# Side-chain recognition between a minibinder and a putative acetyltransferase

The target was a putative acetyltransferase from Planctomycetota.

Target sequence: MLDIRPMTIGDLALGRRLVAQAGWNQLEADWRRQMELQPDGGFVAELDGVGVGTVTTCRFGPVAWIAMMLVDEAYRGRGIGRALMVRALESLNANGVRSVRLDATPLGRPLYESLGFVAEATFDRYRGVLPPAAEQSGEPMARKADPLDLDAAIALDREVTGTDRGRLIRSLADEHPDSLRVAGEPGRVAGFLLSRPGRSARQIGPCLGDERAGPALLADARSRYAGEAVILDVPAANAPAAAQVRSWGLRAERELLRMGRGPRVAEDPRRIWAGSGPEKG

Starting binder sequence: DEVYERLLKEAKEEVKKEYKNPKLIGSLPLRFTGPNENFPPSDGYMFLFEDEDGKFLLVFAIPYEDGDVWLSLGELDDDEFVEDLLEDYEVEE

A model of the two together, with the target as the first chain:
Amino acid sequence: MLDIRPMTIGDLALGRRLVAQAGWNQLEADWRRQMELQPDGGFVAELDGVGVGTVTTCRFGPVAWIAMMLVDEAYRGRGIGRALMVRALESLNANGVRSVRLDATPLGRPLYESLGFVAEATFDRYRGVLPPAAEQSGEPMARKADPLDLDAAIALDREVTGTDRGRLIRSLADEHPDSLRVAGEPGRVAGFLLSRPGRSARQIGPCLGDERAGPALLADARSRYAGEAVILDVPAANAPAAAQVRSWGLRAERELLRMGRGPRVAEDPRRIWAGSGPEKG
Amino acid sequence: DEVYERLLKEAKEEVKKEYKNPKLIGSLPLRFTGPNENFPPSDGYMFLFEDEDGKFLLVFAIPYEDGDVWLSLGELDDDEFVEDLLEDYEVEE
């Protein structure tokens, strides 16, 4: 019997094992954040009592994200991934979600297409070790956030993504307050950036901003994290962002296909300089 | 069992909407476990069909308390192997 049951804190060991098996970047902190943001949003597949797969959902009003879609490699090809997705979609429908989004790897794409997901955008994951900081030519646009900036960053995120992700942005800022950088006047943010540690590389993102703030925030991150291994998920539609991270010697290691099911969510990829990660866009 | 036969009939009718002459290849019991004891589990099946063109169709059939059946139909892609699926399935002869 295949049982798709709620994920609990006791499933962290399964989650760690599957992330490691897949070579993915998430830490235990990323799983705990998911469970705090959406306590009823995770599911585990058990085949004859053995935990063999995961999926997570996170609801932001009428929009939700599906992520952490992992099946033990010894159990692939048995319909477990489809069962997890079917359970997730059933749960989201029961909670009044209209639009479901995810970032597909090539392995998962055929399954998602068969479930009514359609391609909406392409992101490229850039990876590499940041070079030593170059000498700054006096561009102090990026700064440390002050107490008024978080609500303004959340408002910008909603405007750019078309999704009320305030809970996510606040959670990331609370976990990593030193990573929150902003551009613009106090309380009137033209752009912001967050980052967090990962298994093999620091995740740089979200980074949202206009054509002046975005490059400045990315340059600030390059300087602050010089010598670190990093990843950034850059929309194909933001050619300036791609050019900037390539100029640092970072290389696209894989394509992520942003897919949606239901009404299209209007987002502005030209103001996305780095996504928050494939878990929540 | 009456639940199995009802769900199988509904699943086959769903496949027939787009696929020709589907034949049942196997089935697997499927449970959706709820968040606590106040939400009894929903017990249904995964049904694997083959149509006359050799396409493989996987149907999830979950009964609701009101007697309706929730159905999800998907065509298997090249990355899914029928023989590996059938290791866990009750196979039809």
């Amino acid at each position: 019997m295949l049982d798709i049951r709620p994920m609990t804190i006791g499933d962290l060991a399964l989650g760690r094992r599957l992330v490691a098996q897949a070579g993915w970047n998430q830490l235990e902190a990323d799983w705990r954040r998911q469970m705090e943001l959406q306590p009823d949003g995770g599911f585990v597949a058990e085949l004859d009592g053995v935990g063999v797969g995961t999926v997570t959902t996170c609801r932001f009003g009428p929009v939700a994200w599906i992520a952490m879609m992992l099946v033990d490699e010894a159990y692939r090809g048995r319909g477990i991934g489809r069962a997890l997705m079917v359970r997730a979609l059933e749960s989201l429908n029961a909670n009044g979600v209209r639009s479901v989004r995810l970032d597909a790897t090539p392995l998962g794409r055929p399954l998602y297409e068969s479930l009514g997901f359609v391609a909406e955008a392409t992101f490229d994951r850039y990876r590499g070790v940041l070079p030593p900081a170059a000498e700054q030519s006096g561009e102090p646009m990026a700064r440390k956030a002050d107490p008024l900036d978080l609500d303004a960053a959340i408002a910008l995120d909603r405007e750019v993504t078309g999704t009320d992700r305030g809970r996510l942005i606040r959670s990331l800022a609370d976990e990593h307050p030193d990573s929150l950088r902003v551009a613009g006047e106090p309380g009137r943010v033209a752009g912001f950036l967050l980052s967090r540690p990962g298994r093999s590389a620091r995740q740089i993102g979200p980074c949202l901003g206009d054509e002046r703030a975005g490059p400045a925030l990315l340059a600030d991150a390059r300087s602050r994290y010089a010598g670190e291994a990093v990843i950034l998920d850059v929309p194909a539609a933001n050619a300036p962002a791609a050019a900037q991270v390539r100029s640092w010697g970072l290389r696209a290691e894989r394509e992520l296909l942003r897919m949606g099911r239901g009404p299209r969510v209007a987002e502005d990829p030209r103001r996305i300089w780095a996504g928050s990660g494939p878990e929540k866009g | 069992d009456e639940v199995y036969e009802r769900l199988l009939k509904e699943a086959k009718e769903e496949v027939k909407k787009e696929y020709k002459n589907p034949k049942l290849i196997g089935s697997l019991p499927l449970r959706f476990t709820g968040p606590n004891e106040n939400f009894p589990p929903s017990d249904g099946y995964m049904f694997l069909f083959e149509d006359e063109d050799g396409k493989f169709l996987l149907v999830f059939a979950i009964p609701y308390e009101d007697g309706d059946v929730w159905l999800s139909l998907g065509e298997l892609d090249d990355d899914e192997f029928v023989e590996d699926l059938l290791e866990d399935y009750e196979v039809e002869e």

Every structure and effect described here was predicted by computation, and none rests on a binding measurement.

## The binder's sheet and a neighbouring loop

The substitution M46→L, in the binder's second strand, was predicted to weaken binding. Methionine had rested against target L2 and G79, whereas leucine only grazed them. The binder also shifted, and its S72 lost contact with target V86. The shorter, branched side chain probably could not match the reach of methionine, and the starting design remained the parent.

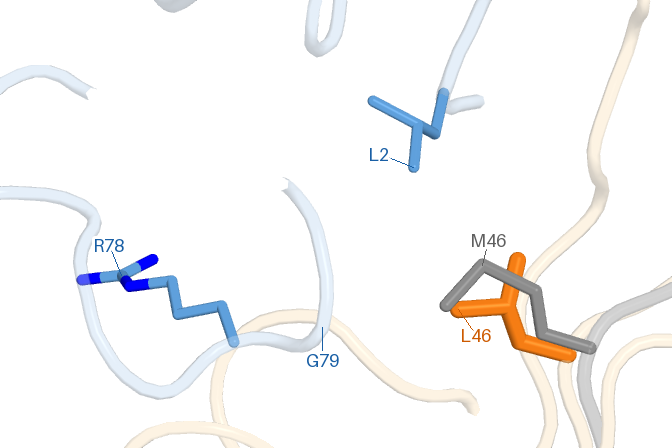
M46→L beside target L2, R78 and G79, with the old side chain in gray, the new one in orange and target residues in blue. In every panel, a dashed line is a polar contact in that particular model; only those that persist from model to model count as bonds in the text.

Predicted binding was also weaker for the double mutant M46→L/S72→D. Leucine again made only marginal contact with target L2. In the fourth strand, aspartate exchanged serine's packing on target V86 for a salt bridge to target R82. The new ion pair evidently did not make up for the loss of methionine, and neither substitution was kept.

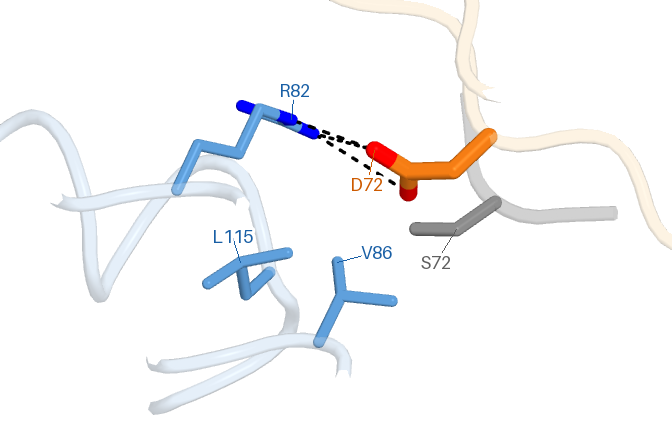
S72→D with target R82, V86 and L115.

With F39→L, predicted affinity was essentially unchanged. Neither side chain at this loop position made lasting contact with the target. In the first strand, binder P29 lost its backbone hydrogen bond to target L2 and binder R31 its packing on target M1, apparently at little cost. The parent was retained.

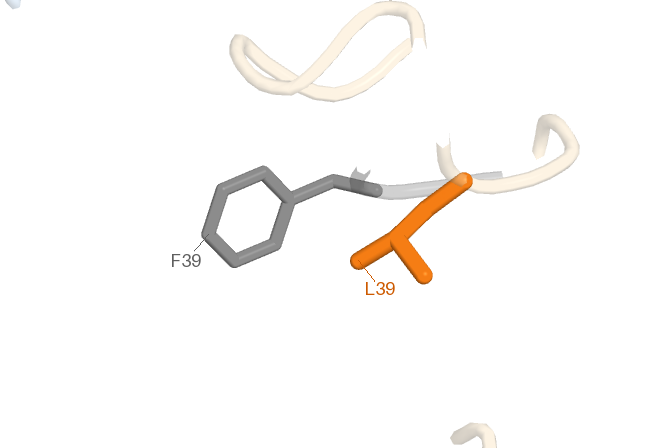
F39→L, with no target residue near enough to be drawn.

The third-strand pair L58→F/F60→Q made no appreciable difference to predicted binding. Position 58 moved its contact from target R82 to G79. Glutamine at 60 still lay against target R82 and A83 but no longer reached V86, while binder E80 gained contact with target G77. Gains and losses may have cancelled, and the pair was set aside.

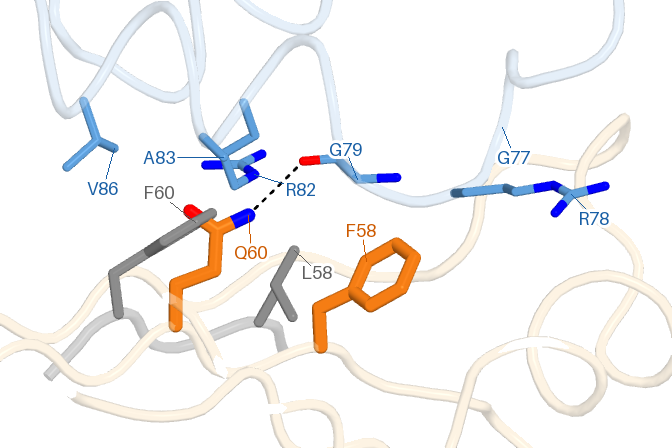
L58→F/F60→Q near target G77, R78, G79, R82, A83 and V86.

On its own, S72→D left predicted affinity about where it was and was not adopted. Aspartate formed the salt bridge with target R82 and this time preserved the packing on V86. Stripping water from two charged groups can cost as much as their pairing returns, which may explain the lack of benefit. The result also pointed to M46→L as the liability in the earlier double mutant.

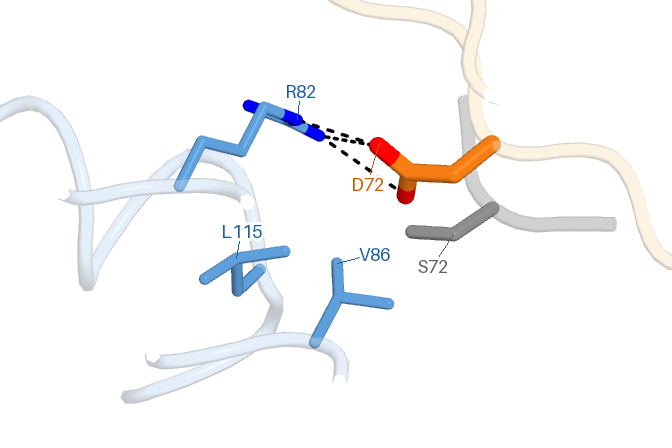
S72→D as a single substitution, with target R82, V86 and L115.

## The region around target R87 and E90

Predicted affinity increased with S42→R, in the second strand. Serine had made no persistent target contact, but the long arginine side chain reached target E90 and formed a salt bridge, despite lying near the like charge of target R87. Binder Y64 also gained a hydrogen bond to E90, and binder T33 a backbone hydrogen bond to target D3. The P29 backbone bond to target L2 and the R31 contact with target M1 were lost. Engaging E90 plausibly outweighed these costs, and the mutant became the parent.

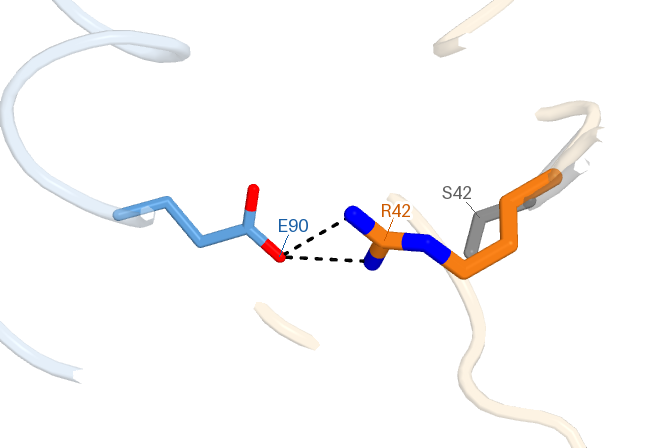
S42→R with target E90.

## The loop after the first strand

Combining P35→V in this loop with L73→N in the fourth strand gave weaker predicted binding. Valine packed on target P6, which proline had only brushed, while asparagine gave up leucine's slight contact with target S114. Binder P29, F39 and M46 gained contacts, and T33 lost its backbone bond to target D3. These changes did not readily explain the decline. Losing proline's rigidity or a hydrophobic strand residue might have mattered, but the two effects could not be separated. Both substitutions were dropped.

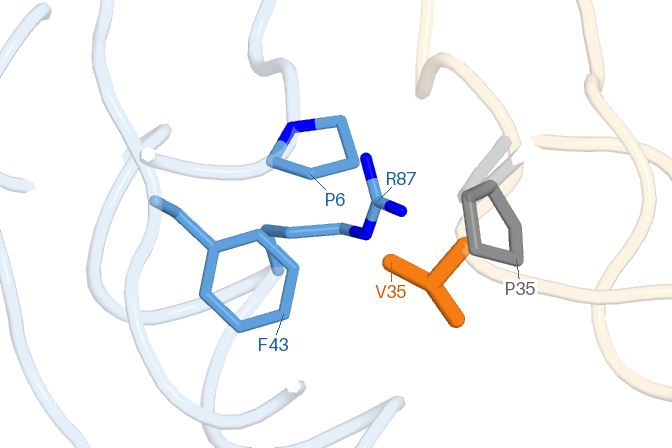
P35→V with target P6, F43 and R87.

T33→E, in the same loop, was predicted to weaken binding greatly. Threonine had hydrogen-bonded to target D3 through both side chain and backbone, and had made a backbone bond to target R87. Glutamate kept the backbone pairing with target I4 and the packing on R5, but lost those other bonds and pressed a negative charge against D3. The binder shifted and its Y64 let go of target E90. Replacing a hydrogen-bond donor with a repelling carboxylate was the likely cause, and new contacts by binder P29, R31 and M46 did not compensate. The parent kept its threonine.

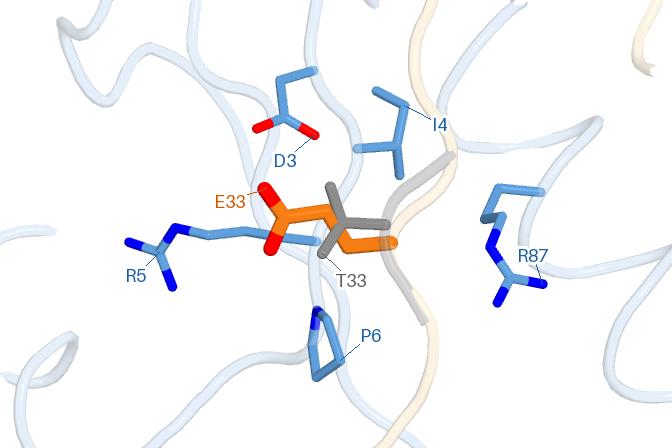
T33→E with target D3, I4, R5, P6 and R87.

## The target's R76–G79 loop and the helix that follows

For F60→I/L85→M, predicted binding was stronger. Isoleucine in the third strand covered the same target residues as phenylalanine, namely R82, A83 and V86. Methionine in the second helix lay on target R78, as leucine had. Binder P29 regained its backbone bond to target L2 and binder M46 its contact with target G79, while T33 lost its backbone bond to target D3. Since the substituted residues kept their partners, a subtly better fit was one possible explanation, though neither could be credited alone. Both passed into the new parent.

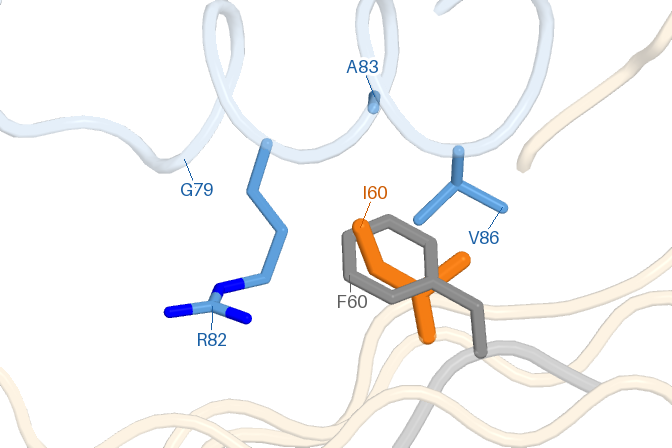
F60→I against target G79, R82, A83 and V86.

The loop substitution F81→Y had little effect on predicted affinity. Tyrosine preserved the ring's contact with target G77 and extended it to R76. The added hydroxyl found no hydrogen-bond partner on the target, which may be why the wider contact brought no benefit. Phenylalanine stayed.

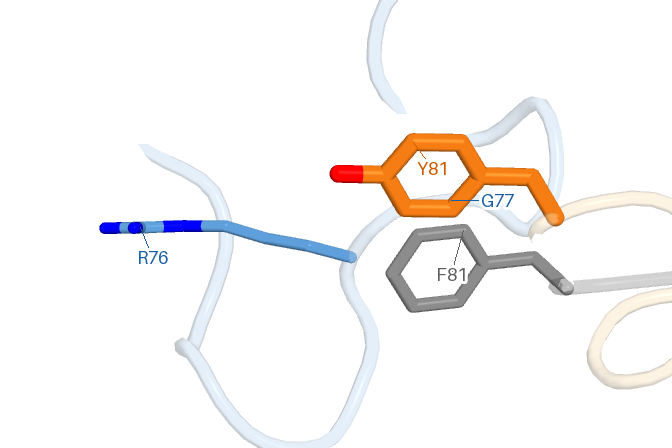
F81→Y beside target R76 and G77.

D84→K, a charge reversal in the second helix, was predicted to strengthen binding. Aspartate had scarcely reached target R78, whereas lysine packed on target G77. Elsewhere, binder W70 lost contact with target L89. Charge alone would have favored aspartate beside this arginine-rich loop, so the gain may have come from laying lysine's long aliphatic stem against the glycine. This mutant became the parent.

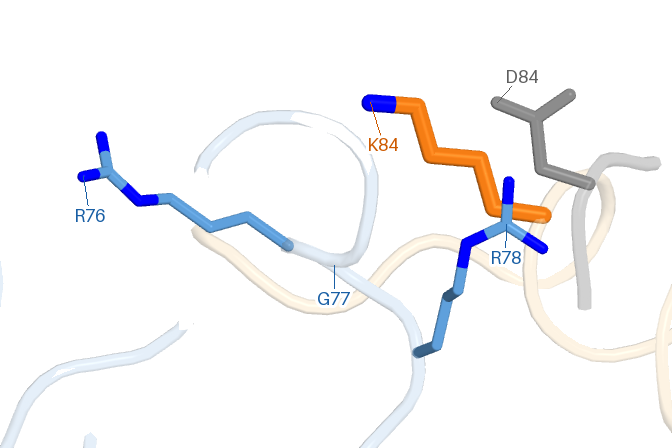
D84→K beside target R76, G77 and R78.

Predicted affinity decreased sharply with D88→L, one helical turn further on. Aspartate had both packed against target R78 and formed a salt bridge with it. The mutant could not be placed on the target with confidence, so its contacts could not be read. Loss of the ion pair was a possible contributor, and the substitution was discarded.

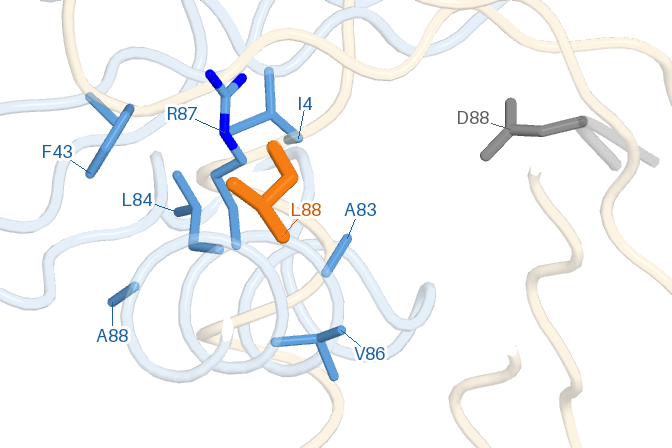
D88→L laid onto the parent's pose, with target I4, F43, A83, L84, V86, R87 and A88.

The double mutant E75→M/D88→L roughly matched the parent in predicted binding. Leucine 88 packed on target L47 and R78, while methionine 75, in the fourth strand, lost the backbone hydrogen bond that glutamate had made to target R82. Binder D77 and E80 lost their salt bridges to R82, and D77 also left target P110. In exchange, binder L28 packed on target L2, K84 packed on target R78, and Y89 hydrogen-bonded to the R78 backbone. The D88 salt bridge was thus dispensable in this rearranged interface, although the contacts did not reveal how E75→M made that possible. The parent was retained.

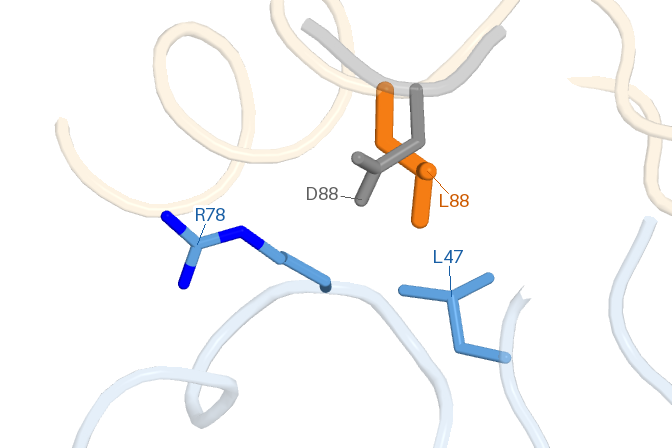
D88→L in the double mutant, with target L47 and R78.

F81→N neither raised nor lowered predicted affinity appreciably, and was not kept. Asparagine preserved the backbone hydrogen bond to target G77, but packing on that glycine by both position 81 and binder K84 disappeared. Together with the tyrosine mutant, this suggested that the side chain at 81 mattered little.

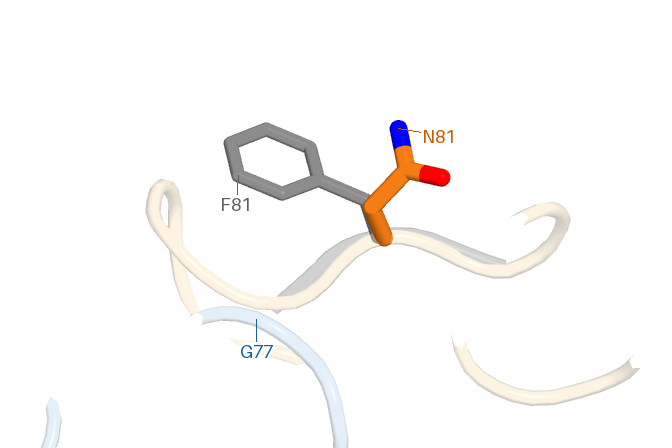
F81→N beside target G77.

## The interface as a whole

The best design carried S42→R/F60→I/D84→K/L85→M. Its predicted binding was far stronger than that of the starting design, and its interface was modelled with confidence.

Final binder sequence: DEVYERLLKEAKEEVKKEYKNPKLIGSLPLRFTGPNENFPPRDGYMFLFEDEDGKFLLVIAIPYEDGDVWLSLGELDDDEFVEKMLEDYEVEE

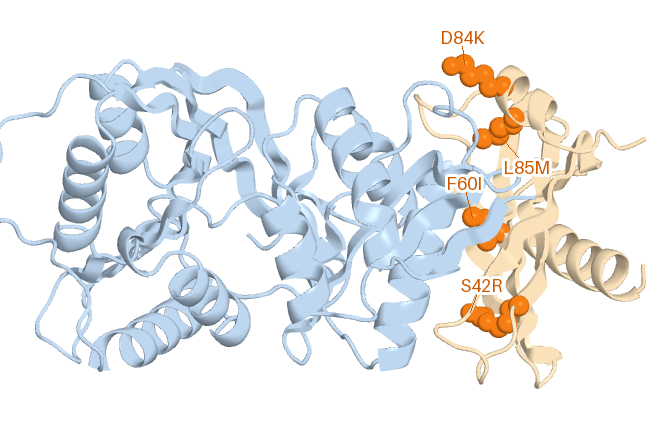
The final complex, with the target in pale blue, the binder in pale orange and the side chains that differ from the start as orange spheres.

The predictions favored a binder whose residues 29–33 paired, backbone to backbone, with target L2 and I4, with a small hydrogen-bonding threonine at 33 facing target D3. Against the target surface formed by G79, R82, A83 and V86, they favored largely hydrophobic side chains: F32, L58, a long, flexible methionine at 46, and isoleucine at 60, which was tested only together with methionine at 85.

Around that core, the preferred arrangement offered arginine 42 and tyrosine 64 to target E90, and lysine 84 to target G77. Acidic binder residues met the target's arginines, with D77 and E80 at R82, and E87 and D88 at R78. A further acid at 72 brought no predicted gain, and positions 39 and 81 tolerated the changes tried. The predictions argued against leucine at 46, the P35→V/L73→N pair, an unaccompanied leucine at 88, and a negative charge at 33 beside target D3.